# Designing a nanobody against HflX

The target was the GTP-binding protein HflX from Belnapia rosea, possibly a single domain of it.

Target sequence: MQAMCDPQQTLQHNPMVEDLLVLPYAKQGLIGEVYESAWVLSEEHDETGRVLRVRGLPGAITRLQRSLAAH

Starting nanobody, numbered sequentially along the chain: QVQLQESGGGLVQAGGSLRLSCAASEHTFRNPLSGWFRQAPGKEREFVAAINELDGSTYYADSVKGRFTISRDNAKRTQYLQMSSLKPEDTAVYYCAAAYSSSGYSEEDFYVYWGQGTQVTVSS

The predicted pose of the binder on its target:
Amino acid sequence: MQAMCDPQQTLQHNPMVEDLLVLPYAKQGLIGEVYESAWVLSEEHDETGRVLRVRGLPGAITRLQRSLAAH
Amino acid sequence: QVQLQESGGGLVQAGGSLRLSCAASEHTFRNPLSGWFRQAPGKEREFVAAINELDGSTYYADSVKGRFTISRDNAKRTQYLQMSSLKPEDTAVYYCAAAYSSSGYSEEDFYVYWGQGTQVTVSS
């Protein structure tokens, strides 16, 4: 837990988690799901796609991971 | 399309060491999570080790902690599994894998890219 916690993080009973996601250009259609399911803390682009740092509830993060893995 | 290729497998005596390597076909390939799984004859494939490529965190199955070390050379986009104090029960086909997310490191369903496997045989 960070000393400068997001107030939303401290209001929830379940601890929120952070994850680093790589969204390859072939899977850019999932970008909306990422923004709908988690707080996007930063987004960078490189030659392979988008690199996203996200924070969210464990169930939401798990769902995103499964969507990324489905192909 | 990214392809993963394992190398370094072989026959080794109990107590010995091996270093497995896993290379991606594209140097620009970037993945937050790299892992190793293994499958012994007649058993389900099981998690061995993983490394978070973006912050360097490492994870190990209880059966290999203290004996195996996962690492990565970011410049070469190559990951390694250093296996020491090998036991006959470590005999298996070892697979490297990569995922788009840094979480779920022990869940093989989250890994998208897989190598073909390399045999490790530990004789007693």

All structures and effects on binding described here were computed, and none was measured in an experiment.

## The CDR3 and CDR1 loops

Round 1 made three replacements in the binder's CDR3: Y100L, S103R and V112L. The original residues had no assignable contacts, because the starting design could not be placed reliably on the target. By the model, the variant was less likely to bind, and it was dropped. Its position was also uncertain, so contacts offered no explanation.

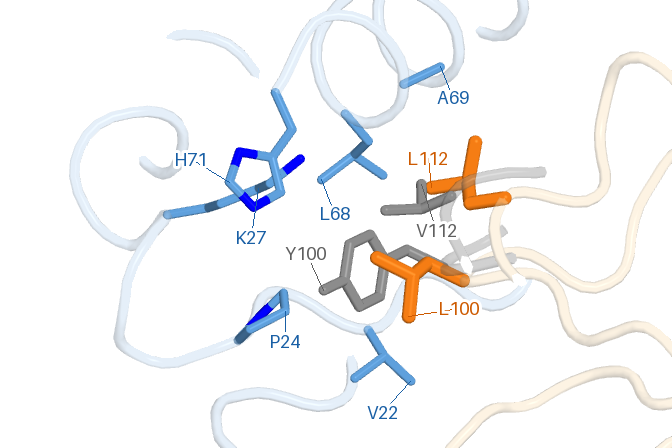
Y100L and V112L near target V22, P24, L68 and A69, with old side chains gray, new ones orange and target residues blue. Throughout, dashed lines are the polar contacts of just the one model drawn; the description keeps to bonds found in a majority of the models.

Round 2 tried T28S in CDR1, removing a methyl group from a threonine with no known partner. The predicted chance of binding stayed about the same, and the starting design was kept. The serine lay against target E47 and made a backbone hydrogen bond to target T48, but these loop contacts apparently added little.

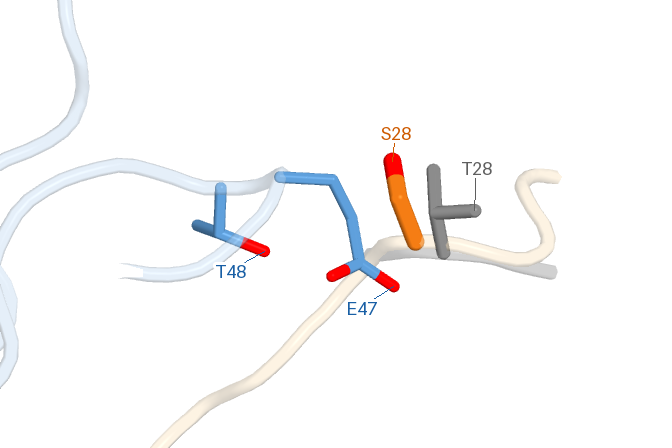
T28S with target E47 and T48.

In round 3, Y100M exchanged the unplaced CDR3 tyrosine for a flexible, nonpolar side chain. The model rated binding about as likely as before, so the replacement was not adopted. No dependable binding geometry emerged.

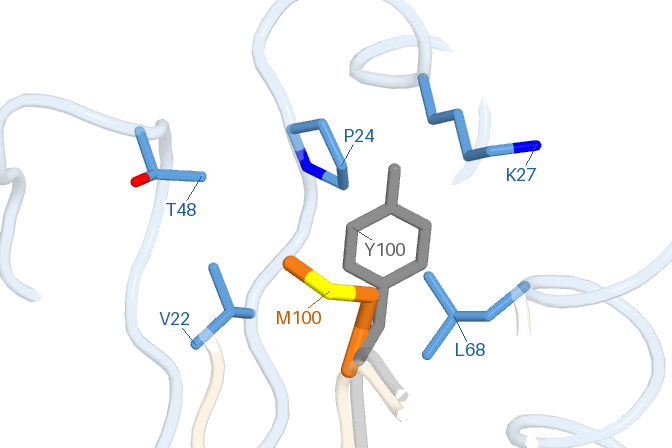
Y100M with target V22, P24, K27 and L68.

Round 4 made F110Q, putting a polar amide in place of a CDR3 phenylalanine whose contacts were likewise unknown. This variant was less likely to bind, by the model, and was discarded. The lost aromatic surface may have mattered, but without a reliable complex the cause remained open.

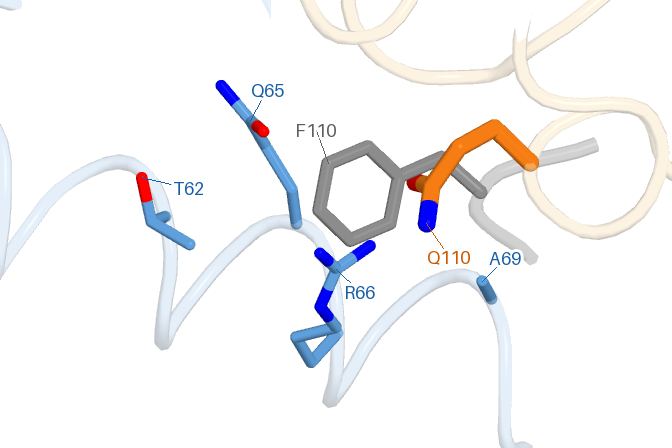
F110Q with target T62, Q65, R66 and A69.

Round 5 paired Y100L with S101G, changing adjacent CDR3 residues that had no established contacts. The model judged the pair more likely to bind, and it became the best design so far. The nanobody now had a defined position. Binder L100 formed a backbone-to-backbone hydrogen bond with target V22, in a strand, and packed against target V22, P24, K27 and L68. Binder G101 only grazed target D19, L20, L21 and Q65.

Leucine plausibly suited this largely nonpolar patch, while glycine may have let the loop approach the strand closely. Neither could take sole credit, particularly as Y100L had produced no such fit with its round 1 partners.

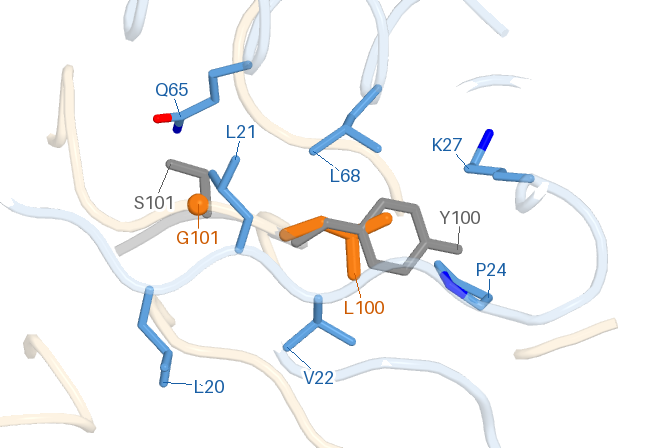
Y100L and S101G with target L20, L21, V22, P24, K27, Q65 and L68.

## CDR3 positions 100 and 101 and the neighbouring loops

Round 6 tested L100P on the leucine that hydrogen-bonded to target V22 and covered the patch around it. Binding became less likely in the model, and leucine stayed. The complex was no longer well defined. Proline has no backbone NH to donate and restricts the chain's shape, either of which could have disturbed pairing with the strand.

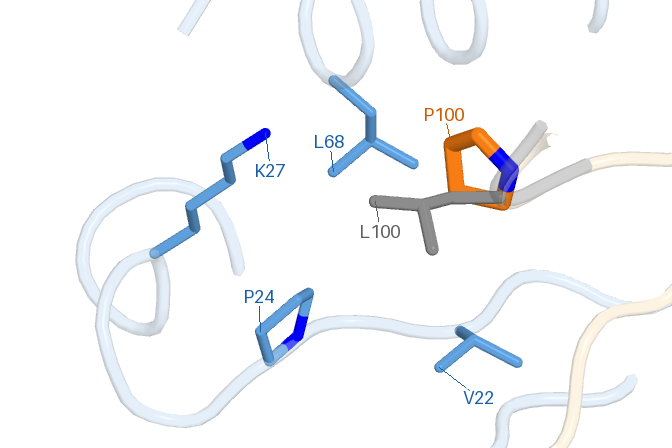
L100P with target V22, P24, K27 and L68.

Round 7 combined F29K in CDR1, L54A in CDR2 and L100M in CDR3. Binder F29 had brushed target T48, L54 had rested on target L20, and L100 had occupied the patch around target V22. The combination was far less likely to bind, according to the model, and was rejected. It could not be placed reliably. Altering three hydrophobic side chains may have removed too much packing, though their separate effects were unknown.

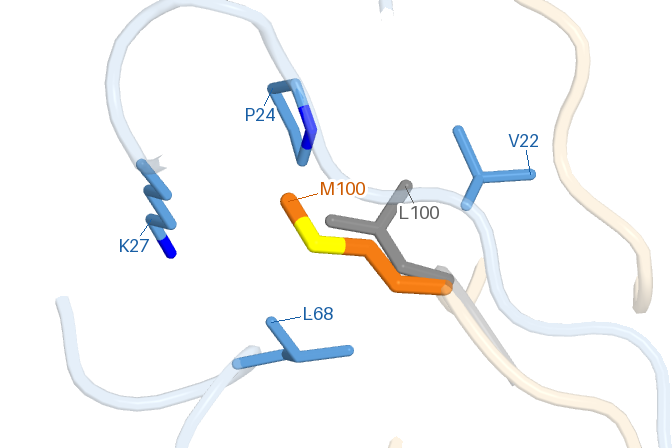
L100M with target V22, P24, K27 and L68.

In round 8, G101N added a side chain where glycine had lightly touched target D19 to L21 and Q65. The predicted likelihood of binding fell, so glycine was retained. The binding geometry again became uncertain. This single replacement suggested that position 101 had little room, or needed the backbone freedom of glycine.

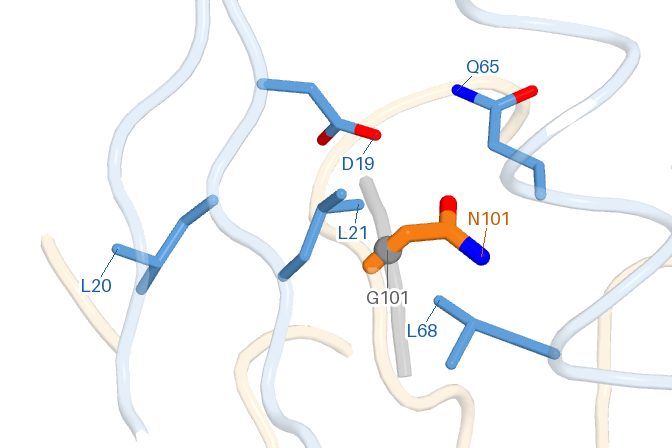
G101N with target D19, L20, L21, Q65 and L68.

Round 9 made P32V in CDR1, where the proline packed against target V22. The design was neither more nor less likely to bind, by the model, and proline remained. Valine touched the same target residue, suggesting that either compact nonpolar side chain could serve there.

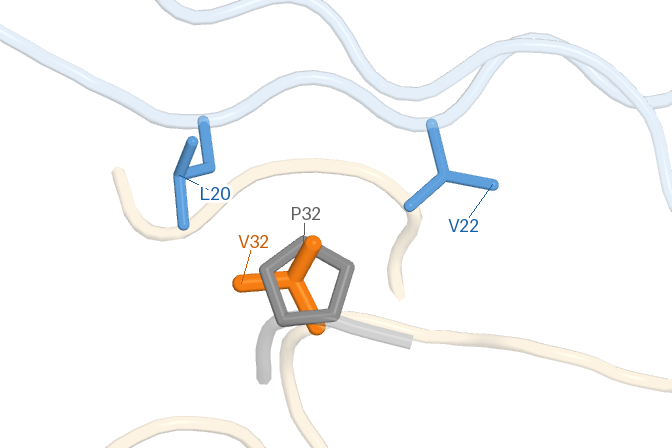
P32V with target L20 and V22.

Round 10 introduced L100F and G101H, placing rings where leucine had packed around target V22 and glycine had skimmed the strand. The model found this pair much less likely to bind, and it was set aside. No trustworthy complex remained. Crowding beside the strand was a reasonable inference, although it could not be pinned on either ring.

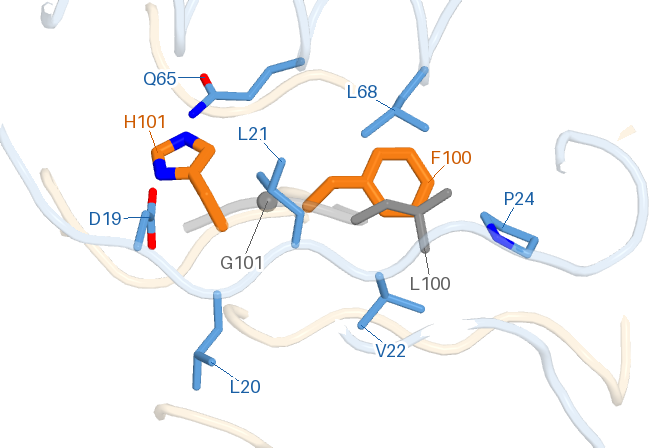
L100F and G101H with target D19, L20, L21, V22, P24, Q65 and L68.

## CDR3 near the target helix, and CDR2 near the strand

Round 11 made D109E, lengthening a CDR3 aspartate that formed a salt bridge with R66 in the target's helix. By the model, the result was more likely to bind, and it became the best design so far. Glutamate kept the salt bridge. Elsewhere, binder R30 gained a salt bridge with target E44, and binder S102 a backbone hydrogen bond to target Q65, while binder S103 lost its hydrogen bond to target D19. The extra methylene may have let the loop settle more comfortably while still reaching the arginine.

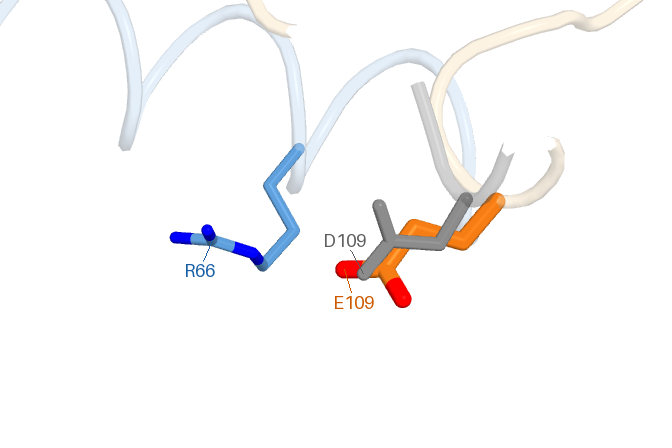
D109E with target R66.

Round 12 tried N52R in CDR2, where the asparagine had no consistent contact with the target. The modelled chance of binding rose greatly, and the replacement was carried forward. The arginine formed a salt bridge with target D19 and a hydrogen bond to the backbone of target E18. Binder E53 and L54 gained packing on target L20 and E18 respectively, and binder T28 hydrogen-bonded to target E47, although binder L100 lost touch with target K27.

Arginine's length and positive charge probably let it reach an acidic stretch of strand that asparagine could not, anchoring CDR2 alongside CDR3.

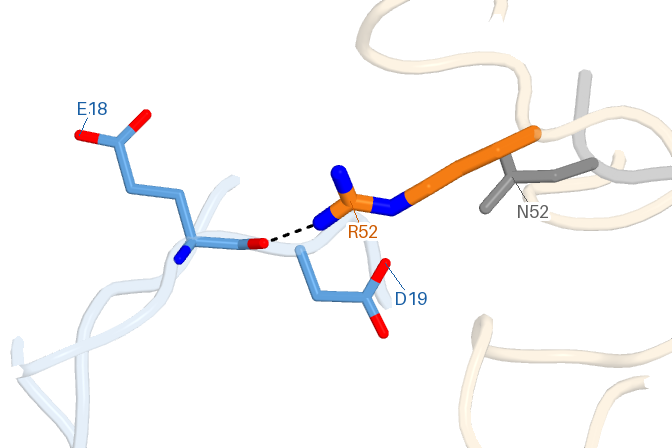
N52R with target E18 and D19.

Round 13 brought together T28N and R30Y in CDR1 with L54D in CDR2. Binder T28 had hydrogen-bonded to target E47, R30 had paired with target E44 and packed on V51, and L54 had lain against target E18, D19, L20 and R53. The variant was far less likely to bind in the model and was not kept.

Binder N28 preserved the threonine's contacts, but Y30 shifted to target L20 and V22, and D54 made only glancing contact with target L20 and R53. Binder R52 lost both its salt bridge and its hydrogen bond. Removing a positive charge and adding a negative one near an acidic surface may have displaced CDR2, though no single replacement was isolated.

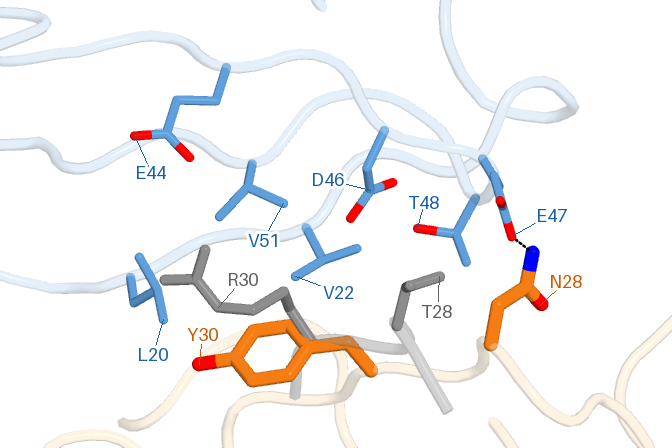
R30Y and T28N with target L20, V22, E44, D46, E47, T48 and V51.

## The length of CDR3 and its flanks

Round 14 tested L100M alone, at a leucine that hydrogen-bonded to target V22 and packed on V22, P24 and L68. The model considered the variant less likely to bind, so leucine was kept. Methionine preserved the backbone bond and the packing on target V22 and L68, but no longer touched P24. Branched leucine probably filled this patch better than an unbranched chain. Methionine's neutral result in round 3 had been against tyrosine, in a design without a settled position.

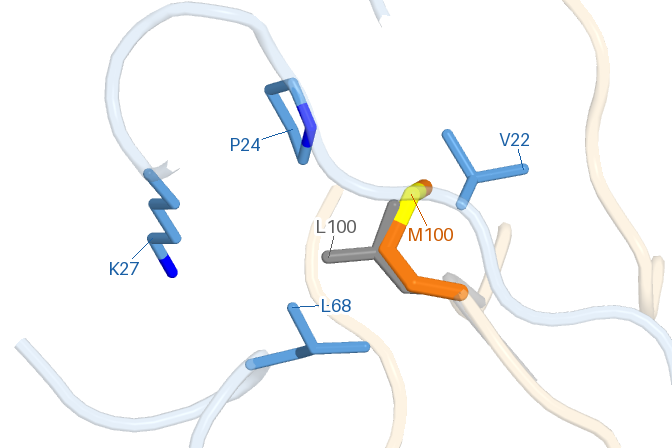
L100M with target V22, P24, K27 and L68.

Round 15 combined N31A in CDR1 with S103V and V112A in CDR3. Binder N31 had no steady partner, S103 hydrogen-bonded to target T62 and Q65, and V112 packed on target A69. Together the replacements made binding more likely, by the model, giving a new best design so far.

Binder A31 still made no steady contact, and A112 still met target A69. Binder V103 packed against target D19, P58, I61 and T62, with backbone hydrogen bonds to D19 and Q65. Binder G104 also gained a backbone bond to target Q65, L100 regained target K27, and E109 packed on target R66. CDR1 lost its bonds to target E44 and E47, but binder E26 also ceased to lie near the like charge of target E47. Valine filling the space between strand and helix was a plausible source of the gain, although the three replacements were not separated.

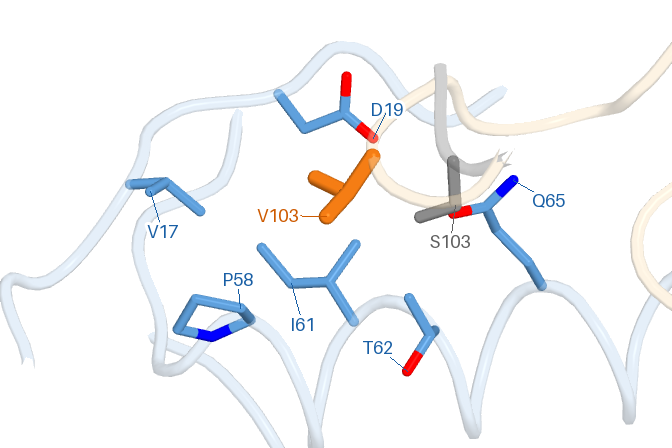
S103V with target V17, D19, P58, I61, T62 and Q65.

Round 16 applied G101T and G104H to CDR3 glycines that each made a backbone hydrogen bond to target Q65. The prediction was a design less likely to bind, and both glycines stayed. Binder T101 added hydrogen bonds to target D19 and L20, H104 added one to target T62, and both kept their bonds to Q65. However, binder V103 lost its packing on target P58 and T62, and binder R52 lost its bond to the target's E18 backbone. The added side chains seemed to gain contacts at the expense of their neighbours' fit.

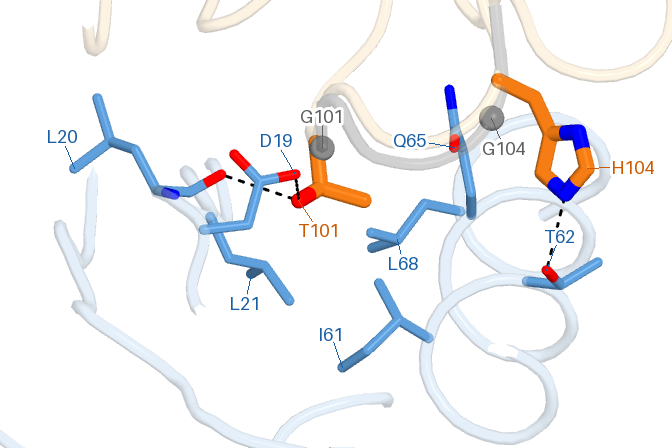
G101T and G104H with target D19, L20, L21, I61, T62, Q65 and L68.

Round 17 made T28Q, L54K and L100F. Binder T28 had only brushed target E47 and T48, L54 had skimmed target E18 to L20, and L100 had packed on target V22, P24, K27 and L68. By the model, this set was less likely to bind, and it was dropped.

Binder Q28 contacted target E47 and T48, and F100 kept the leucine's contacts except target K27. Binder K54 hydrogen-bonded to the backbone of target E18, while binder R52 lost both that bond and its salt bridge with target D19. The lysine may have competed with the arginine, a cost that a new salt bridge from binder R30 to target D46 apparently did not offset. The other replacements could also have contributed.

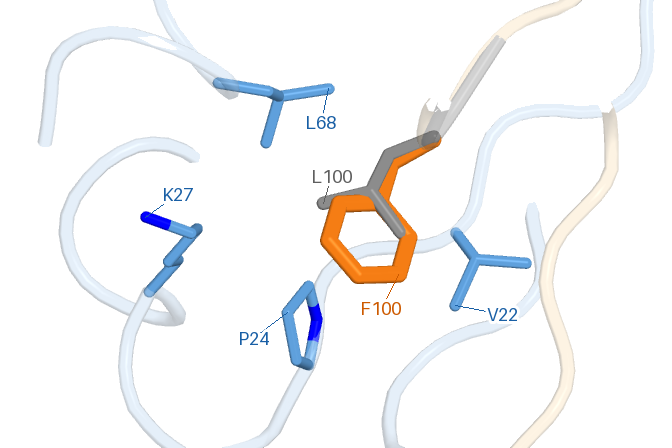
L100F with target V22, P24, K27 and L68.

Round 18 paired V103F with Y111L in CDR3. The valine had nestled among target D19, P58, I61 and T62, while the tyrosine had scarcely reached target A69. Binding was much less likely in the model, and the pair was rejected.

Binder F103 reached target V17 but lost the packing on P58 and the backbone bond to D19, while L111 remained marginal. Binder R52 lost its salt bridge, G104 lost its bond to target Q65, and E26 again approached the like charge of target E47. The ring may have been too large for the site, though an indirect effect of Y111L could not be excluded.

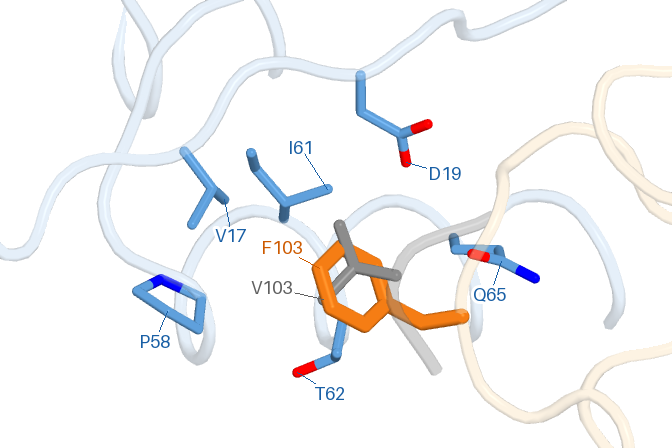
V103F with target V17, D19, P58, I61, T62 and Q65.

## The interface as a whole

The best design overall came from round 15 and carried N31A, N52R, Y100L, S101G, S103V, D109E and V112A. By the model, it was far more likely to bind than the starting nanobody, and its interface was predicted with confidence.

Final sequence: QVQLQESGGGLVQAGGSLRLSCAASEHTFRAPLSGWFRQAPGKEREFVAAIRELDGSTYYADSVKGRFTISRDNAKRTQYLQMSSLKPEDTAVYYCAAALGSVGYSEEEFYAYWGQGTQVTVSS

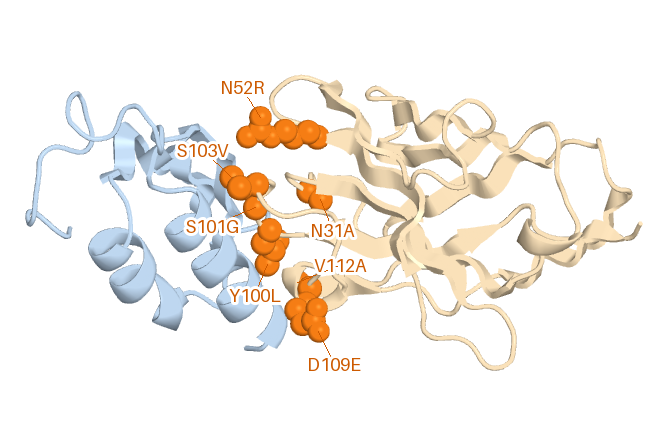
The final complex, with the target pale blue, the binder pale orange and side chains that differ from the start as orange spheres.

The predictions favored a CDR3 that lay between the target's strand, around D19 to V22, and its helix, from P58 to A69. At binder position 100 they favored leucine, packing on target V22, P24, K27 and L68 and pairing with the V22 backbone. Glycines at binder 101 and 104 and a compact valine at 103 made backbone bonds to target Q65, while binder S102 bonded to target D19. Along the helix, binder F110 covered target T62, Q65 and R66, and A112 met target A69. Glutamate was preferred to aspartate at binder 109, though in the final model it packed on target R66 without a salt bridge.

Outside CDR3, the clearest preference was for arginine at binder 52, engaging target E18 and D19. Proline or valine served at binder 32, against target V22, whereas contacts with the target's E47 loop appeared dispensable.

The predictions argued against proline or methionine at binder 100, asparagine at 101 and glutamine at 110. Less certainly, because the evidence came from combined replacements, they disfavored rings at 100, 101, 103 and 104 and charges at 54. New contacts did not improve predicted binding when they came at the cost of binder R52's hold on the strand.